User: Which surface of the target, a HIT family protein from Xanthomonadaceae, does this minibinder cover?

Target: MNFQLDPRLDADTRLIAQWPLSELRLMDDAQYPWLILVPRIPGARELIDLGDAERAQLQQEIDAAAHLLRQAFSPDKLNIAALGNVVEQLHVHIIARFRSDAAWPRPVWGVHPVKPRSQDELATFQARLMPHLPSFATEKPA

Starting binder: SDVEYTAEEVKEYLRKKGFSKYTDKPLTKEDLIELADIATKVDDKELRFFIVALIYLHYNPGKKIRKR

Modelled complex:
């Protein structure tokens, strides 16, 4: 069984990096710095579908995405959630939140319509984010 | 109306713009930081797109670049 990204995730997000377990993707909503991790595990729907090594690796990647957002944006809070009622494929949201952001203090879902980035807004955001990406795949064993 | 670029098309564009230092070798962390800094400072939106595309290809080997 091959990993296949859900078409709605493919349509609504942009690939940022291939991490050891997950695709790191950016939600196409200019209102929030909003990352999504999609573990490349065929058929995974829930966190408990993962084996022990997969869960440990996913947690390391969640931590890395959280640190990435903190370094790049200095948010007031992070929100971390897995919500699968529409897109049932397992994916984890990591969102930088500000007391001044468009939805504060509510979760970002259901508050405002999505505001897609222009091509140049996307490039500018990526240029701000990408220098903070960790080097997972470039480290060699001792 | 999406346009896709291969890694070689991205590199060729950037070679013509004077970025040969970065296109013909593996990128170091220092190179990535330099490229990102340049991308934030240039006024040329097309150049910014291709610089970011080169950084993207470092993190996503074997992918194509989509411009919407």

Model: It covers a helical stretch of the target from Gln119 to His132, the loop residue Leu133, and a neighbouring strand from Arg14 to Gln18. The binder meets them mainly with its third and fourth helices and its tail. Every structure and binding outcome here is predicted, and none is measured. Each candidate is compared with the reference, the best design up to that point.

User: What happens with binder Tyr56 to Phe?

Model: Tyr56, in the fourth helix, lies against target Leu15 and Met130. Predicted binding is improved, and this candidate becomes the reference. Phe56 keeps the Leu15 contact, though not the one with Met130. The nonpolar surroundings probably suit a ring without a hydroxyl.

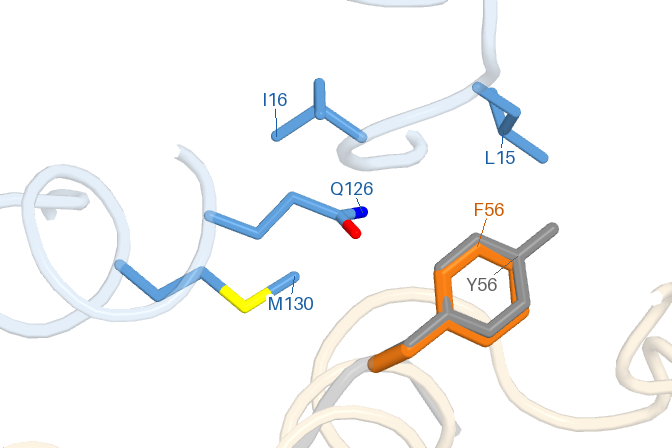
Tyr56 to Phe near Leu15 and Met130, with the old side chain gray, the new one orange and target residues blue. Throughout, dashed lines are the polar contacts of just the one model drawn; the discussion ignores those that don't recur across predictions.

User: And Arg48 to Val together with Arg68 to Gln?

Model: Arg48, in the fourth helix, forms a salt bridge with target Asp120, touches Ala123 and hydrogen bonds to Thr124. Arg68, at the tail's end, rests against the target's like-charged Arg14. Predicted binding is greatly reduced, and no reliable pose emerges. Losing the salt bridge is a plausible cause, but the two substitutions cannot be separated here.

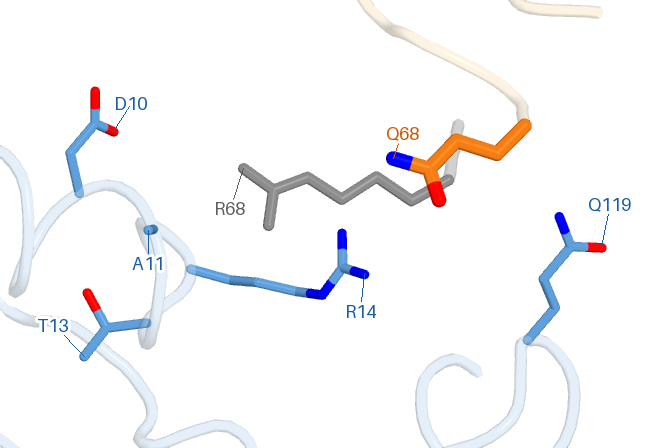
Arg68 to Gln, with target Arg14 and Gln119 among the residues shown.

User: What about Val52 to Ala?

Model: Val52 sits in the fourth helix, against target Ala123, Gln126, Ala127 and Met130. Predicted binding is sharply reduced. The binder has no dependable placement, perhaps because alanine leaves a gap in the middle of the interface.

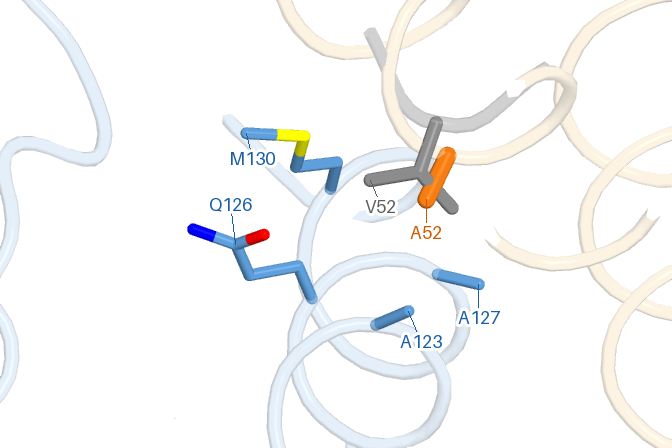
Val52 to Ala beside target Ala123, Gln126, Ala127 and Met130.

User: How does Ala36 to Leu fare?

Model: Ala36, in the third helix, touches target Pro131. With leucine, predicted binding is heavily reduced and the pose becomes uncertain. The helices likely pass too close here to admit a bulky side chain.

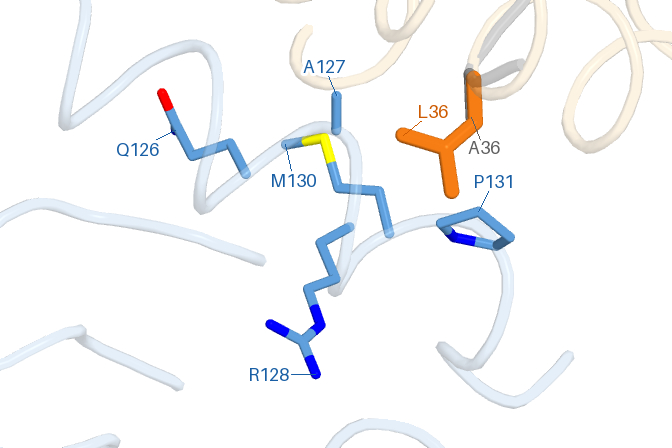
Ala36 to Leu laid onto the earlier design's pose, near target Ala127, Met130 and Pro131.

User: And Thr40 to Leu?

Model: Thr40, a turn further along that helix, contacts target Ala127. Predicted binding is improved, so Leu40 joins Phe56 in the reference. Leucine reaches both Ala127 and Arg128, although binder Arg48 loses its hydrogen bond to target Thr124. The longer nonpolar side chain seems to cover more of the target helix.

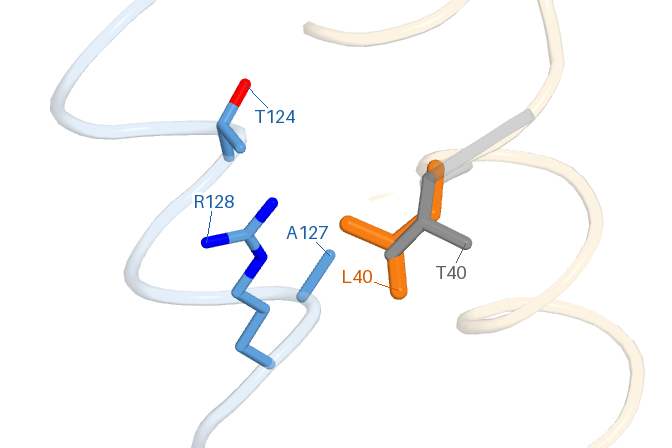
Thr40 to Leu beside target Thr124, Ala127 and Arg128.

User: What does Val52 to Ala do with Leu40 present?

Model: In this reference, Val52 touches target Ala123 and Gln126. Predicted binding is again greatly reduced. A pose does form, but Ala52 reaches only Ala123, which suggests that Leu40 cannot make up for the missing packing.

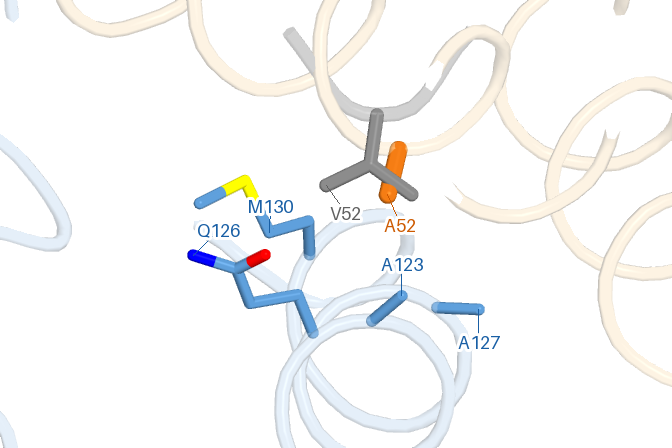
Val52 to Ala in the Leu40 design, near target Ala123 and Gln126.

User: What about Ile55 to Thr with Arg68 to Trp?

Model: Ile55, in the fourth helix, leans on target Met130, while Arg68 lies against Arg14. The pair leaves predicted binding reduced. Thr55 still meets Met130, and Trp68 spreads over target Arg14, Gln119, Leu122 and Gln126. Binder Ile33 gains target Pro131, but binder Phe49 leaves Gln119, and binder Lys29 loses its hydrogen bonds to the backbone of Pro131 and Leu133. A polar threonine may suit Met130 poorly, though either substitution could be responsible.

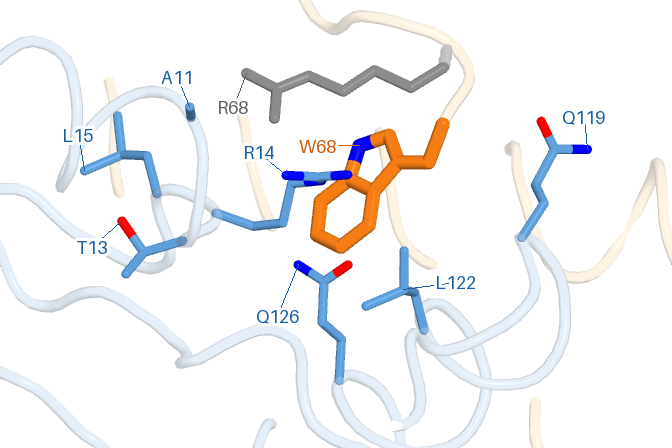
Arg68 to Trp among target Arg14, Gln119, Leu122 and Gln126.

User: And Arg48 to Met alone?

Model: Arg48 lies along target Asp120 and Ala123 and pairs its charge with Asp120. Predicted binding is strongly reduced. Methionine touches both residues but cannot form the salt bridge, so the charge appears to matter more than the packing.

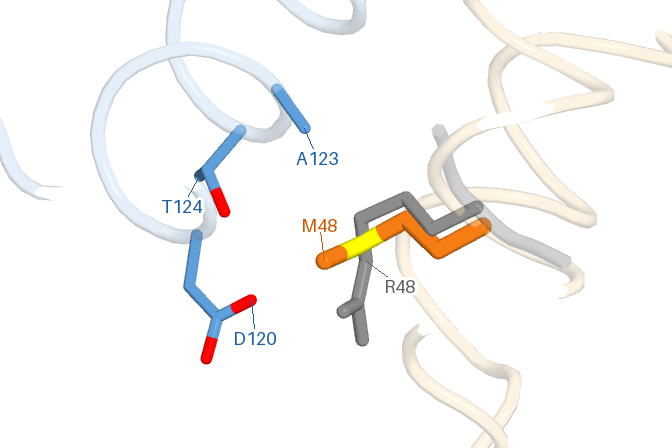
Arg48 to Met beside target Asp120, Ala123 and Thr124.

User: What follows from Lys29 to Arg?

Model: Lys29, in the third helix, hydrogen bonds to the backbone of target Pro131 and Leu133. Predicted binding is essentially unchanged, and the reference keeps lysine. Arg29 holds only the Pro131 bond, while binder Arg66 gains a salt bridge with target Asp10 and binder Arg68 bonds to the backbone of target Ala11. Either positive side chain seems able to serve the carbonyls at this end of the target helix.

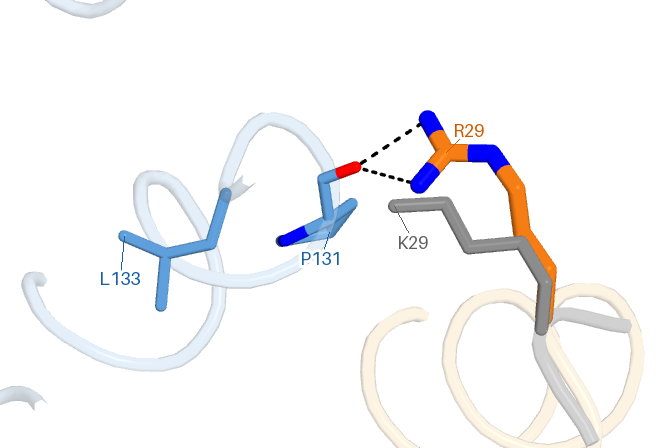
Lys29 to Arg near target Pro131 and Leu133.

User: And Lys45 to Arg?

Model: Lys45, in the fourth helix, rests on target Asp120. Here predicted binding is greatly reduced. Arg45 finds no stable contact and the binder shifts: its Lys29 loses the backbone bonds, and its Lys29, Leu32 and Ile33 settle against target Pro131 in place of Ala36. Since the charge is conserved, shape may be the problem, but the contacts do not show why.

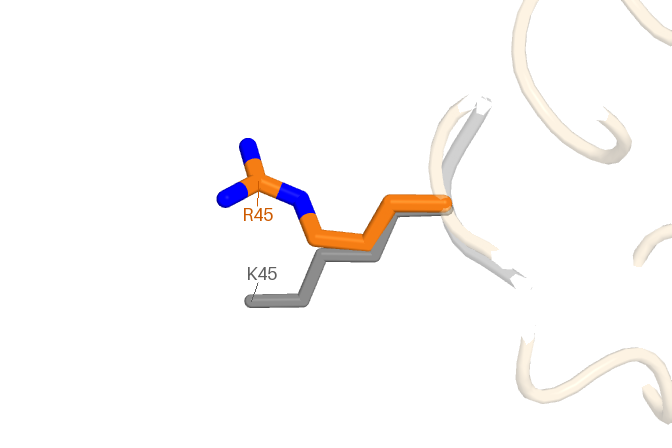
Lys45 to Arg with the old binder laid onto the new pose, and no target residue close enough to draw.

User: What about Tyr59 to Phe with Asn60 to Tyr?

Model: Tyr59, ending the fourth helix, touches target Ala17 and Leu133 and shares a backbone hydrogen bond with Gln18. Asn60, in the following loop, touches target Leu15 and Ala17 and bonds to the backbone of Ile16 and Gln18. Predicted binding is reduced by a wide margin. The pose moves, taking Phe59 to target Met130, Leu133, Ala137 and Thr138. Tyr60 touches Ala17 and Gln18 and keeps the Gln18 bond, but not the Ile16 one. Binder Leu32 and Ala36 gain Met130, while binder Lys29 loses its bonds and Lys63 leaves Leu15. Tyrosine may fit the strand's edge less well than the compact asparagine, though neither substitution is isolated.

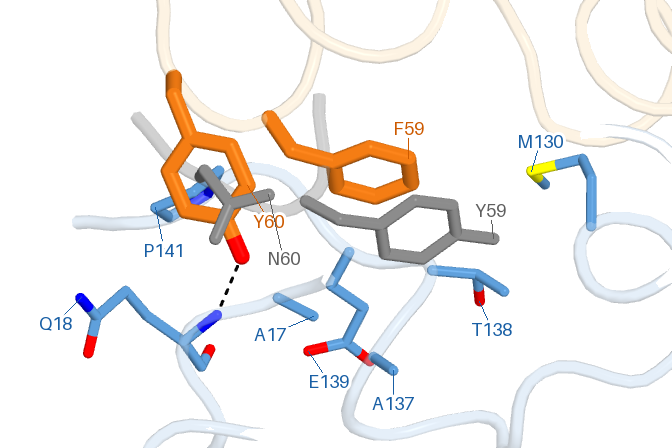
Tyr59 to Phe and Asn60 to Tyr, with target Ala17, Gln18, Met130, Ala137 and Thr138.

User: And Ala36 to Gly combined with Val52 to Ala?

Model: Ala36 touches target Pro131, and Val52 touches Ala123 and Gln126. Together the substitutions leave predicted binding improved, and both enter the reference. Gly36 only grazes Ala127 and Pro131, and Ala52 contacts Ala123. Binder Leu32 gains Pro131, and binder Arg48 trades Ala123 for contact and a hydrogen bond with Thr124. Binder Tyr59 loses Ala17 and its Gln18 bond.

Ala52 alone is costly in this same background, so Gly36 changes its effect. Shrinking both may let the helices settle closer to the target, whereas shrinking only position 52 leaves a gap. What Gly36 does alone is unknown.

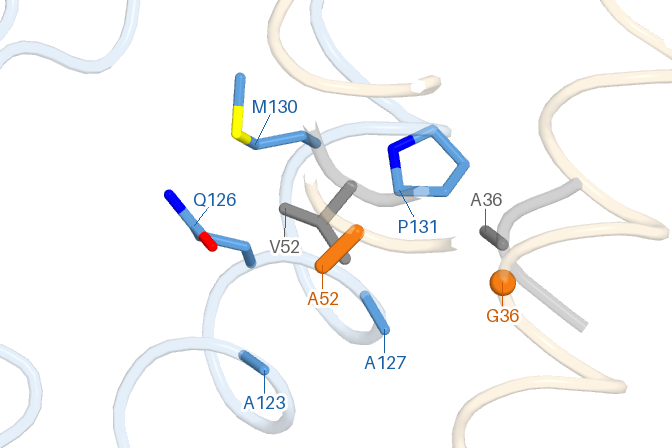
Val52 to Ala and Ala36 to Gly, facing target Ala123, Gln126, Ala127, Met130 and Pro131.

User: What does Arg66 to Gln do?

Model: Arg66, in a strand of the binder's tail, just brushes target Gln119. Predicted binding is about unchanged, and the reference stands. Glutamine makes the same faint contact, so this charge probably contributes little.

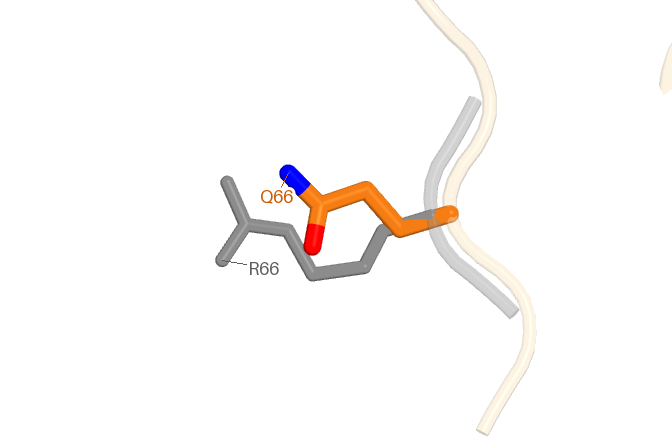
Arg66 to Gln, with no target residue near enough to draw.

User: And Gly36 to Pro?

Model: Gly36 passes lightly over target Ala127 and Pro131. Predicted binding is severely reduced, with no trustworthy pose. Proline adds bulk and removes a backbone hydrogen bond donor, so it probably crowds the target or distorts the third helix.

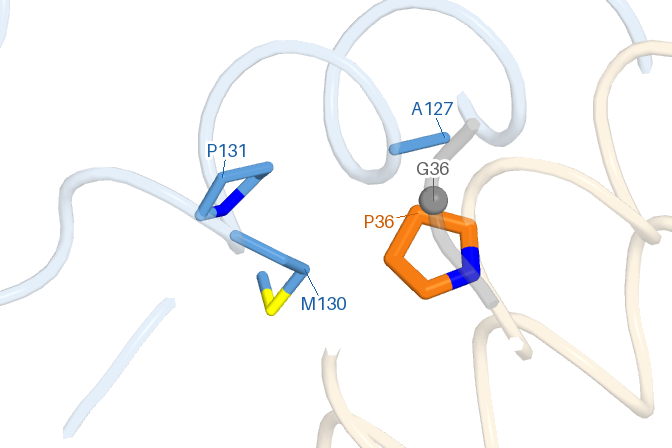
Gly36 to Pro near target Ala127, Met130 and Pro131.

User: How about Tyr59 to Val?

Model: Tyr59 now lies against target Met130 and Leu133 and hydrogen bonds to the Met130 backbone. Predicted binding is much the same, so tyrosine stays. Val59 loses that bond but touches Ala17, Met130 and Leu133, suggesting that nonpolar contact is enough here.

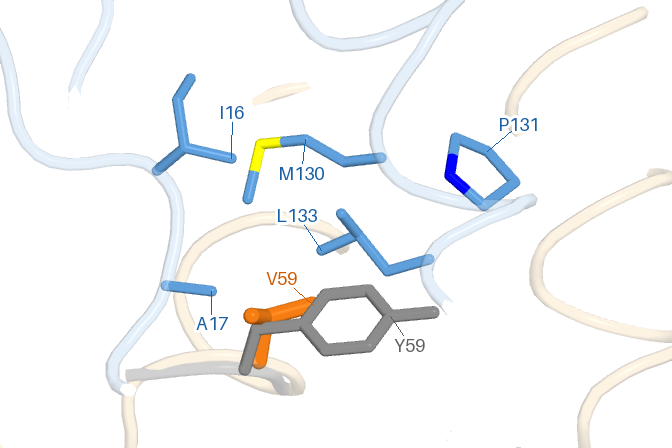
Tyr59 to Val among target Ala17, Met130 and Leu133.

User: And Lys67 to Ala?

Model: Lys67, in the tail strand, has only slight contact with target Gln119. The substitution leaves predicted binding effectively unchanged and is not kept. Alanine skims Gln119 too, so the long charged side chain appears dispensable.

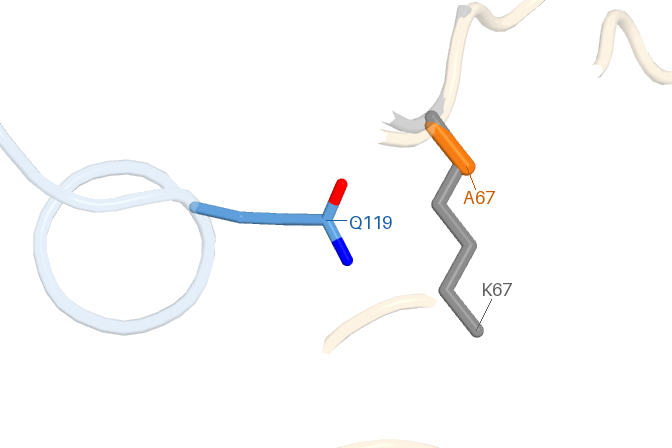
Lys67 to Ala near target Gln119.

User: What about Ala52 to Lys?

Model: Ala52 sits against target Ala123. Predicted binding is drastically reduced, and the binder cannot be placed with confidence. A long, charged side chain likely has neither room nor a partner in this tight spot.

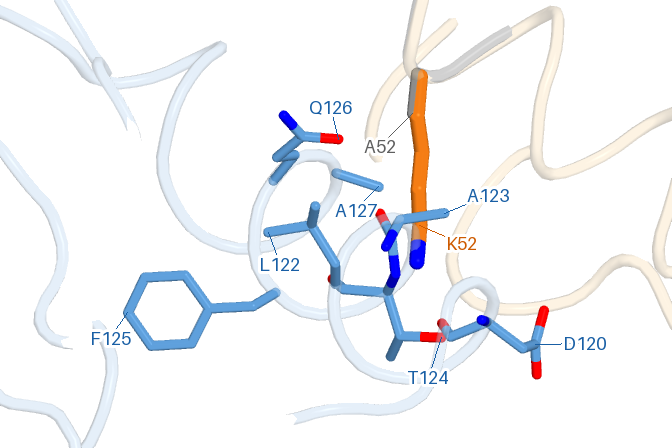
Ala52 to Lys laid onto the earlier design's pose, near target Ala123, Gln126 and Ala127.

User: And Arg68 to Glu?

Model: Arg68 lies near the target's positive Arg14, hydrogen bonds to the backbone of Arg117, and bonds through its own backbone to Gln119. Predicted binding is roughly unchanged, and arginine stays. Glu68 simply rests against Gln119. Relief from charge repulsion may offset the lost bonds, or the chain's end may matter little.

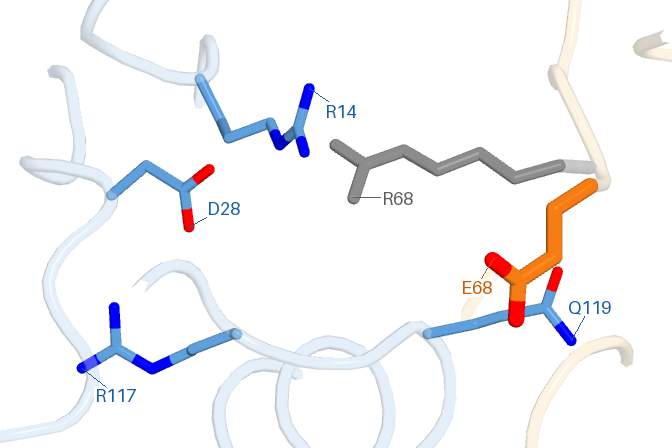
Arg68 to Glu with target Arg14, Asp28, Arg117 and Gln119.

User: Which design comes out best, then?

Model: The best carries Tyr56 to Phe, Thr40 to Leu, Ala36 to Gly and Val52 to Ala. Its predicted binding is greatly improved over the start, and its interface is modelled with confidence.

Final binder: SDVEYTAEEVKEYLRKKGFSKYTDKPLTKEDLIELGDIALKVDDKELRFFIAALIFLHYNPGKKIRKR

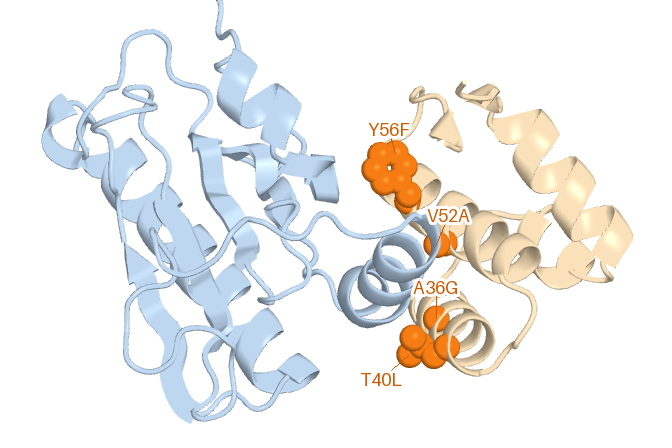
The final complex, with the target pale blue, the binder pale orange and side chains that differ from the start as orange spheres.

User: What does this target want from a binder?

Model: The predictions favor a close fit along the target helix. At one end, binder Arg48 pairs with target Asp120 and bonds to Thr124, with binder Lys45 beside Asp120 and Phe49 on Gln119. In the middle, they favor leucine at binder position 40, over target Thr124, Ala127 and Arg128, and the small pair Gly36 and Ala52, taken together.

Further along, target Met130 and Pro131 are covered by the binder's nonpolar Leu32, Ile55 and Phe56, with tyrosine or valine at 59 reaching Leu133. Lysine or arginine at 29 bonds to the target backbone there, and binder Asn60 bonds to the strand at Ile16, though its role is not tested alone. Binder positions 66 to 68 tolerate the single substitutions tried.

The predictions argue against removing the charge at 48, arginine at 45, leucine or proline at 36, lysine at 52, and shrinking 52 while 36 remains alanine.